# Fitting a minibinder to a Ty1/copia-type domain

A tryptophan, with its broad, flat ring, sits in one of this target's helices, a turn away from a glutamate. The target is a reverse transcriptase Ty1/copia-type domain-containing protein from Pentapetalae, and the binder is a 68-residue minibinder. Every structure and outcome here comes from computation, and none from experiment.

The target: MCVSFTRGYGLKQAPQAWYSEIRDYLFSLGFKMSNSDHCLFICSTAGVTLYLVVYVDDLIVTGNDIKFINQFISKLGHRFSIKDLGSLNYFLGVKVVRADHGLFLSQQKYIEDIVDRTLMTSVKPVPTPLAVGNSLSLNDSALLDNPSEYRTIVGSLQYLGLTRLDIAFAVNKLAQFFATPTVNHWAAVKRVIRYLIGTIDKGLQFHHHSSLVLHAFSDSDWGGDKDDRSSTLAYVVFLGKNPISWSSKKQRVVAKSSTEAEYRSISATASELCWIHNLLLELAVSLSKPPVIYCDNLGATYVTTKPIFHSRMKHLEIDYHFVRQLVQLGKLRVSHISSQDQLADVLTKALPRSDFGCFLSKIGVSDQPPS

The starting binder: EEDDDDSDFIRQIMRIKLQQFRDDPDDDDDYEADSEYTRMRFRLMIIRTLMVIIVLALLFFVKFFFPD

A model of the two together, with the target as the first chain:
């Protein structure tokens, strides 16, 4: 069962003092702080397990024994002025819907607020967040008179990255124009909002009954940036069929080849997989097989295991050795897939409507299931 | 000895994640002096990390027994 809390209104403490007070109390109750994140606390004793997340004023507790959870809540309420918010329905602006078969996370109310603030409540939807063949680039049209609105709305769209990985590429691209946004960039922002209007009911579906296979799709769009020829790197990490982590961002260094661009994406993906693997171990979840990264570049796949051109550039050298050590130790596998099976394409480029819709269902963006 | 190797491995992962945060191209644009923008990006990274933790805890905690 999952229960959420917040600090009582009658107590006003500095945030660091509150965290220290709760941390020390949790230690006295037998909790241990996670090595993966200091906001996570774990208590396991006599077959009973509690996980507690502490963030600012909020607490989330979950456990395998409702009576032990209730005893913990009672102890916590006796020591601190805590408002019990009951079952977890919202956290950090994300709606949490529990069902027999899993979880559904959405930000529908947050999207409604964006639509209201932009005065777009009556606007006709579109089927994709970014048009294929768009020519978004620096100085591609007249500058906006007031760039502050652009930055505010794009910042709001970035927060949808908690549940809407389907817009992540478009929003990451538009964020690159914060300094001097143009009329063309603003039109593209409005297109993302029109896409969200047509998909406002969608969120992320997670399933309790899924295999314990940790794997990821890693991709790079080599030289795709029209302004500086930089690449976009992206990954989607799955645990079984559940998409648990993703990223879409611009590579700082311009890659000399598609193989180099892909290898840097593989390195970022491997780092995330290692962090998740360690977190799973702290949650008492063991994987029987090492994590797998799927990549559609044969050259990058070969670089993970055999000698290849060495670069004296600091960033590539670190990535090169990091990935190879993981593969040599059997802690990671890198496997080739066809370009048609590359799910991370949704995070590296604009896709036509049919391709986009197909990838959406595969990555877990769906309507809320019936209650 | 294995504990030392695991500790070094975790430190290497954390260094790479921090480097990737600092190497974000958005930090290199002309607007990089805006401390509000920088704080927002840092907060989003922390919140996304928390969401991974929460989703995993909820998925395994509600139905977590040993798989068979």
């Amino acid at each position: 069962m999952c229960v959420s809390f917040t600090r009582g209104y009658g107590l006003k403490q500095a945030p660091q003092a509150w965290y220290s007070e709760i941390r020390d109390y949790l230690f006295s109750l037998g909790f241990k702080m996670s090595n993966s994140d200091h906001c996570l606390f774990i208590c396991s004793t006599a077959g009973v397990t509690l996980y507690l997340v502490v963030y600012v004023d909020d607490l989330i507790v979950t456990g395998n024994d409702i009576k032990f959870i209730n005893q913990f809540i009672s102890k916590l309420g006796h020591r601190f002025s805590i408002k019990d918010l009951g079952s977890l329905n919202y956290f950090l602006g994300v709606k949490v819907v529990r069902a027999d078969h899993g979880l559904f996370l959405s930000q529908q109310k947050y999207i409604e607020d964006i639509v209201d603030r932009t005065l777009m409540t009556s606007v006709k939807p579109v089927p994709t967040p970014l048009a294929v063949g768009n020519s978004l680039s620096l100085n591609d049209s007249a500058l906006l008179d007031n760039p502050s609105e652009y930055r505010t709305i794009v910042g709001s769209l970035q927060y949808l990255g908690l549940t809407r990985l389907d817009i992540a590429f478009a929003v990451n691209k538009l964020a690159q124009f914060f300094a001097t946004p143009t009329v063309n960039h603003w039109a593209a922002v409005k297109r993302v909002i029109r896409y969200l209007i047509g998909t406002i009911d969608k969120g992320l579906q997670f399933h309790h009954h899924s295999s314990l296979v940790l794997h990821a799709f890693s991709d790079s769009d080599w030289g795709g940036d029209k302004d500086d020829r930089s690449s976009t790197l992206a990954y989607v990490v799955f645990l079984g069929k559940n998409p648990i982590s993703w990223s879409s961002k611009k590579q700082r260094v311009v890659a000399k080849s598609s193989t180099e661009a892909e290898y840097r994406s593989i390195s970022a993906t491997a780092s995330e997989l290692c962090w998740i693997h360690n977190l799973l171990l702290e949650l008492a979840v063991s994987l029987s097989k090492p994590p797998v990264i799927y990549c559609d570049n044969l050259g990058a796949t070969y670089v993970t295991t055999k000698p290849i051109f060495h670069s004296r550039m600091k960033h590539l050298e670190i990535d090169y050795h990091f990935v190879r050590q993981l593969v040599q130790l059997g802690k990671l596998r890198v496997s080739h897939i066809s370009s048609q099976d590359q799910l991370a394409d949704v995070l590296t480029k604009a896709l036509p409507r049919s391709d986009f819709g197909c990838f959406l269902s595969k990555i877990g963006v769906s309507d809320q299931p019936p209650s | 000895e294995e504990d030392d190797d695991d500790s070094d491995f975790i430190r290497q992962i954390m260094r790479i994640k921090l480097q990737q945060f600092r190497d974000d191209p958005d930090d290199d644009d002309d607007y990089e002096a805006d401390s509000e923008y920088t704080r927002m990006r840092f907060r989003l990274m922390i919140i996304r990390t928390l969401m991974v933790i929460i989703v995993l805890a909820l998925l395994f905690f509600v139905k977590f027994f040993f798989p068979d």

## The binder's two helices

Are I16V in helix 1 and L44I in helix 2 worth making? The starting binder has no reliable placement, so neither old residue has known contacts.

Not for binding; no change is expected. The pose stays unresolved, and the starting design stands.

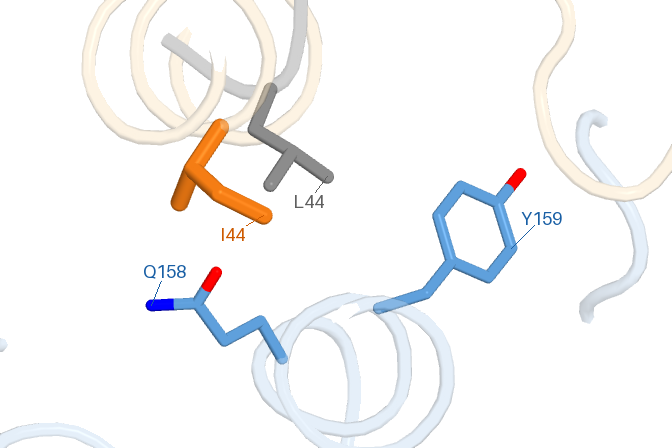
L44I near target Q158 and Y159, with the old side chain gray, the new one orange and target residues blue. Only one of the repeated predictions is pictured each time, with dashes for its possible hydrogen bonds; the discussion ignores those that don't recur across predictions.

Pairing K17R in helix 1 with V62Y in helix 2, again from unknown contacts, leaves binding about equal. True or false?

False; this design is predicted to bind better, and becomes the best design so far. A pose emerges in which R17 forms a salt bridge with target E272, lies against W275 and makes a backbone hydrogen bond with S271. Y62 rests on target L103 and H208. Both side chains offer a flat surface and a polar end, and either could be settling the binder.

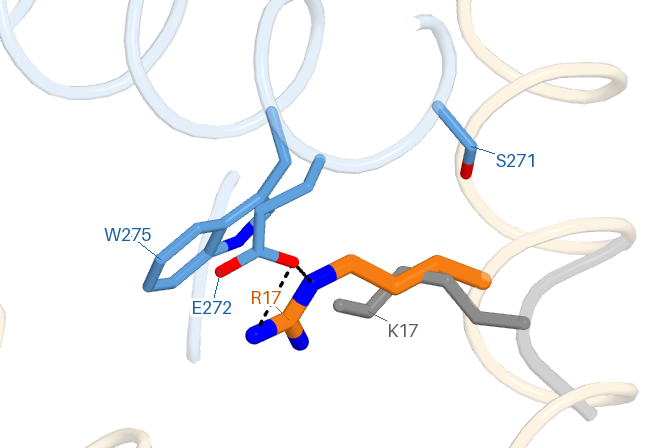
K17R beside target S271, E272 and W275.

In helix 2, V52 touches target W275, while I54 meets target V53, I60 and F91. Would V52F with I54V make the complex more or less stable?

Less stable, by prediction, and the pose becomes uncertain again. Phenylalanine may crowd the tryptophan, or the shorter valine may leave a gap. Both are dropped.

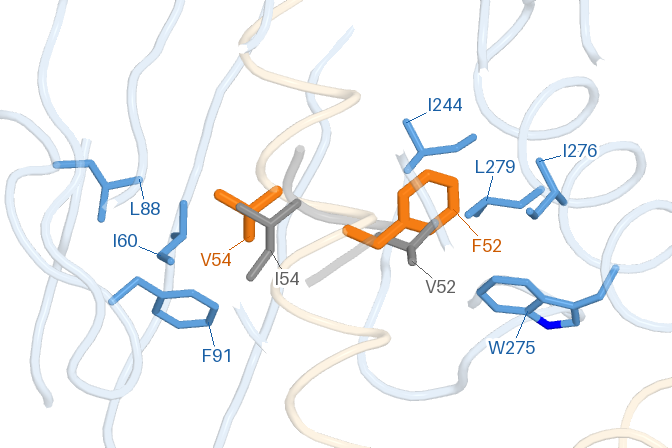
V52F and I54V among target I60, F91, W275 and L279.

Say we make V52I, beside target W275, along with K63L, where the helix 2 lysine grazes target S210 and L212. Gain, loss or no real change?

No real change is predicted, so neither is kept. I52 still touches W275 and also reaches target S245, while L63 finds no lasting partner. There seems to be room for one more carbon at 52.

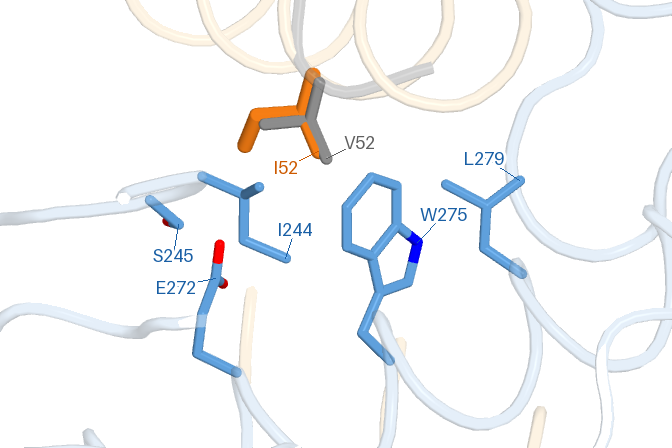
V52I near target S245 and W275.

## The far end of helix 2

L59 lies against target F206 and H208, and D68, in the tail, brushes target H209. Is L59N with D68Y an improvement or a regression?

Neither; predicted binding is on par, and both are set aside. N59 hydrogen-bonds to the backbone of target S210, and Y68 has no steady contact. The pose shifts, with helix 2 gaining contacts as helix 1 loses some, perhaps an even trade.

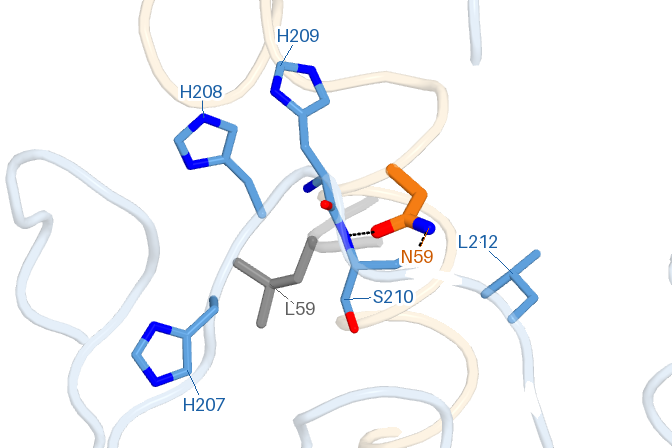
L59N near target H208 and S210, with the old binder overlaid on the new pose.

F64, in helix 2, has no consistent target contact at this stage. Is F64Q worth it?

Not for binding, which is expected to hold level. Q64 only skims target G63 and N64, so little seems to be gained or given up. F64 stays.

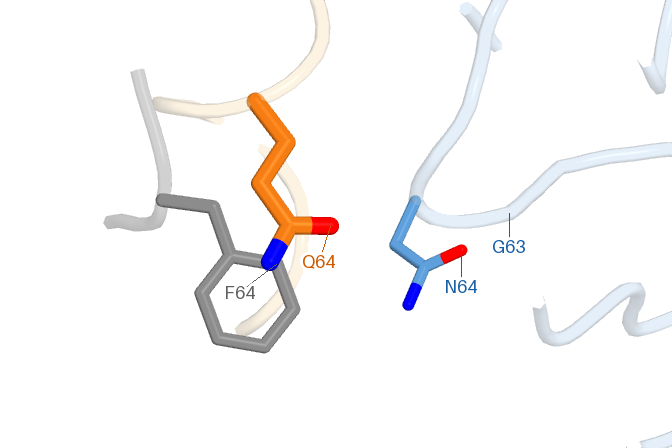
F64Q near target G63 and N64, with the old binder overlaid on the new pose.

## Around the connecting loop

Early in helix 2, M40 touches target G155, Q158 and F178. The M40F design binds about as well as the best design so far. True or false?

False; it is predicted to bind better, and F40 is carried forward. The ring contacts only target G155, whose lack of a side chain may leave room for a flat group. In the loop, P25 gains target K250 and Y31 gains target F178, although Q20 and Y37 each lose a contact. The benefit may be indirect.

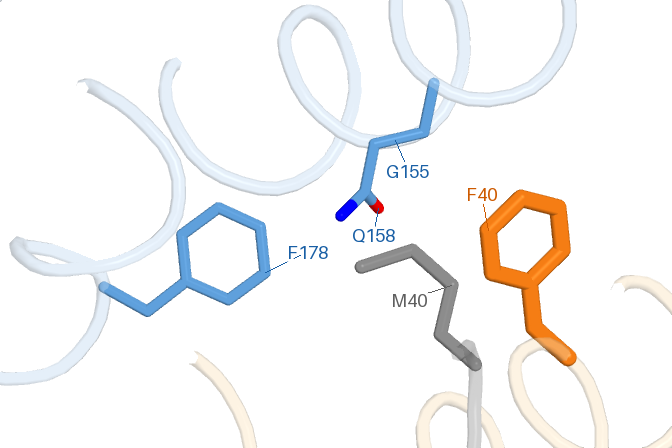
M40F beside target G155, Q158 and F178.

The loop's D24 has no regular partner on the target. Would D24L make the complex more or less stable?

About equally stable in the prediction. Leucine finds no partner either, which probably explains why removing the charge matters so little. D24 stays.

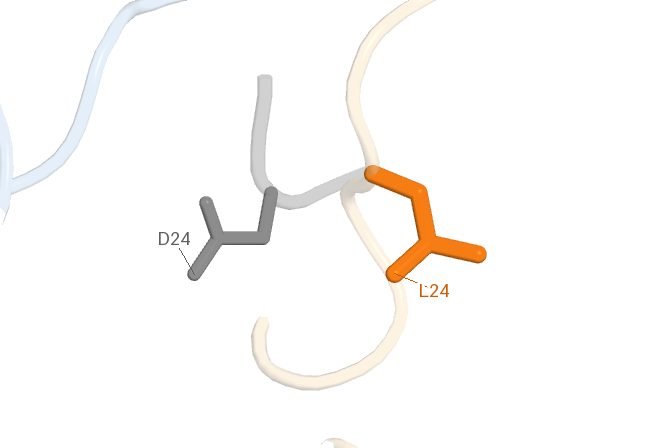
D24L, with the old binder overlaid on the new pose and no target residue close enough to draw.

## Side chains along the helices and loop

Say we make F60Y, where the helix 2 ring nestles among target L212, L239, L280 and V285. Gain, loss or no real change?

A large predicted loss, with no dependable pose left. Tyrosine adds only a hydroxyl, but this pocket is lined with hydrocarbon and probably offers it neither room nor a hydrogen bond. F60 stays.

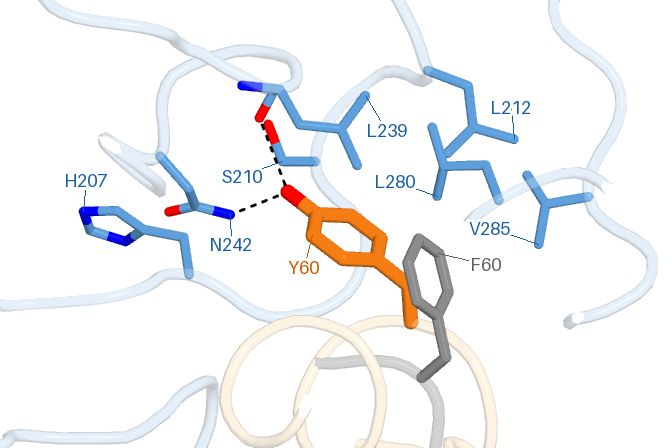
F60Y among target L212, L239, L280 and V285.

F9, in helix 1, rests on target C274 and L326. Is F9K an improvement or a regression?

A predicted regression, so F9 remains. K9 makes no steady contact, and I10, I13 and M14 each lose one. The ring probably holds this end of the helix on a nonpolar patch that suits a charge poorly.

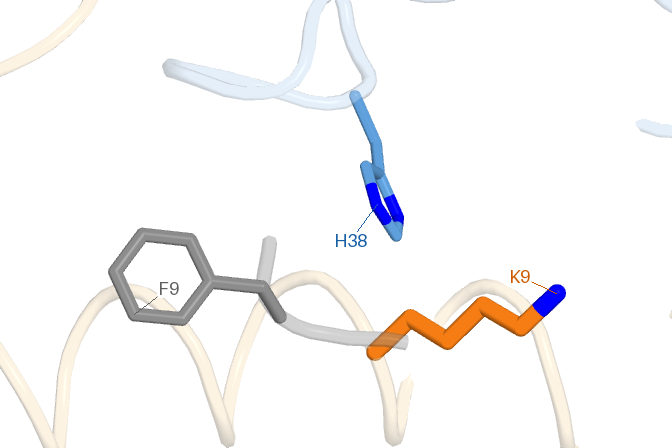
F9K near target H38, with the old binder overlaid on the new pose.

Back in the loop, D26 just reaches target A175 and Q176. Is D26V worth making?

Not for binding; no change is expected. V26 has no lasting contact, suggesting that this position contributes little. Far away, Y62 gains contacts with target R98 and L103, but D26V is not kept.

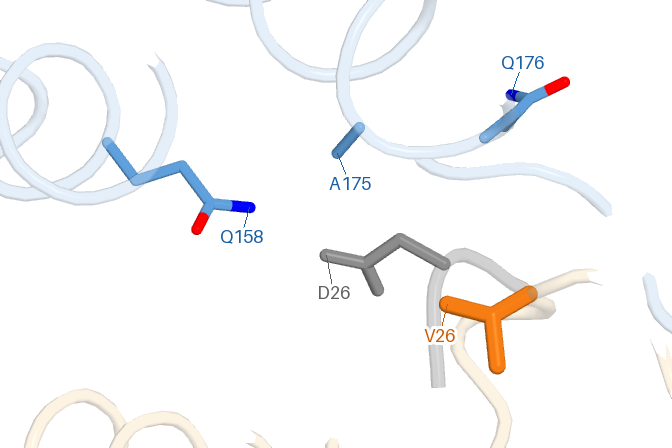
D26V near target Q158, A175 and Q176.

I10, in helix 1, touches target N35 and N278, and V52 sits on target W275. Making both I10A and V52A leaves binding about equal. True or false?

False; predicted binding is far worse, and both are discarded. A10 loses its partners, A52 still touches W275, and the pose shifts, costing the loop several contacts. Lost nonpolar bulk is a likely cause, though the blame cannot be divided between the two.

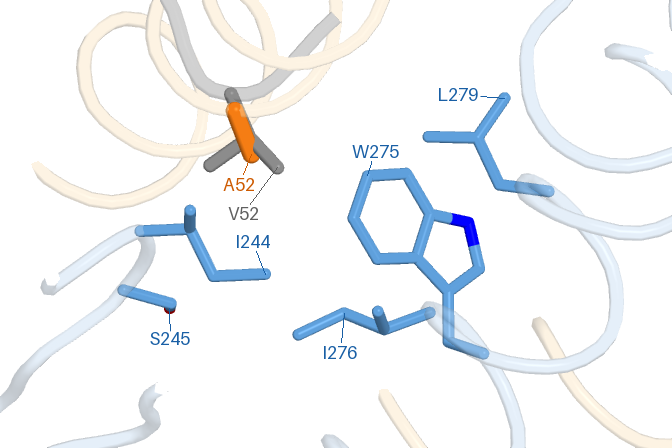
V52A near target I244, W275 and L279.

In helix 2, R48 brushes target Q158 and L162. F65 lies on target I60, T62 and L88, with a backbone-to-backbone hydrogen bond to L88. Would R48K with F65L make the complex more or less stable?

About equally stable, as modelled, so neither is adopted. K48 settles against target L162, while L65 keeps only target T62. Preserving the charge at one site and the nonpolar character at the other may be enough.

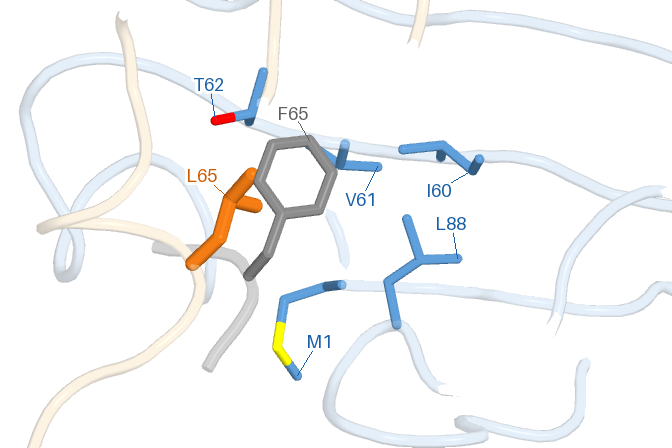
F65L near target I60, T62 and L88.

## The middle of each helix

Say we combine I16R and A57M. I16 grazes target S271, and A57 hardly reaches target T62 and L283. Gain, loss or no real change?

A predicted gain, and both join the best design so far. R16 forms a salt bridge with target D319, hydrogen-bonds to S267 and S271, and leans on F322. M57 reaches target V53 and T62. Each longer side chain appears to span a gap with suitable chemistry, though their shares are unknown.

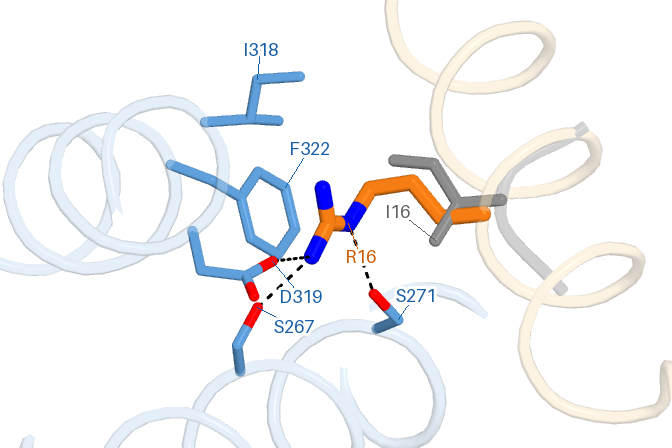
I16R among target S267, S271, D319 and F322.

Q20 touches target A268 and makes a backbone hydrogen bond with K249, while T49 contacts target D37 and W275. Is Q20W with T49N an improvement or a regression?

A predicted improvement, and both are kept. W20 retains the glutamine's contacts, spreads across target L233, Y235, S247 and K249, and hydrogen-bonds to S247. N49 keeps only target W275. Tryptophan's broad ring and NH plausibly suit this mixed surface, but neither substitution is tested alone.

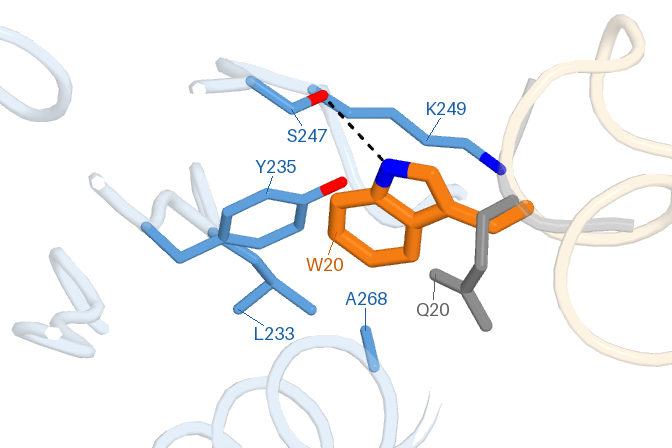
Q20W among target L233, Y235, S247, K249 and A268.

## What this target wants

The best design overall carries I16R, K17R, Q20W, M40F, T49N, A57M and V62Y. It has a confident modelled interface and is predicted to bind far better than the start.

Its sequence: EEDDDDSDFIRQIMRRRLQWFRDDPDDDDDYEADSEYTRFRFRLMIIRNLMVIIVLMLLFFYKFFFPD

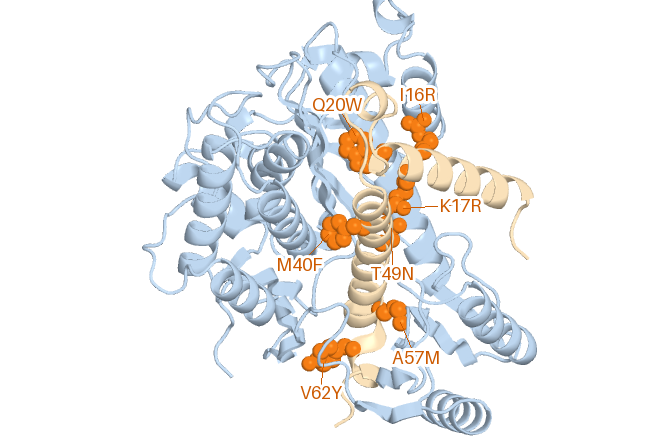
The final complex, with the target pale blue, the binder pale orange and side chains that differ from the start as orange spheres.

On helix 1, the predictions favor arginines at 16 and 17, facing target D319 and E272, tryptophan at 20, and an aromatic ring at 9 over target C274 and L326.

On helix 2, they favor phenylalanine at 40 against target G155 and at 60 in the leucine-lined pocket. Methionine at 57 and tyrosine at 62 fit too, though each arrives with another substitution, as do those at 16, 17 and 20. A medium, branched side chain at 52 appears to suit target W275. Loop positions 24 and 26 seem to offer little.

The predictions argue most directly against a hydroxyl at 60 and lysine at 9. They also disfavor shrinking 10 and 52 together, or enlarging 52 to phenylalanine while trimming 54.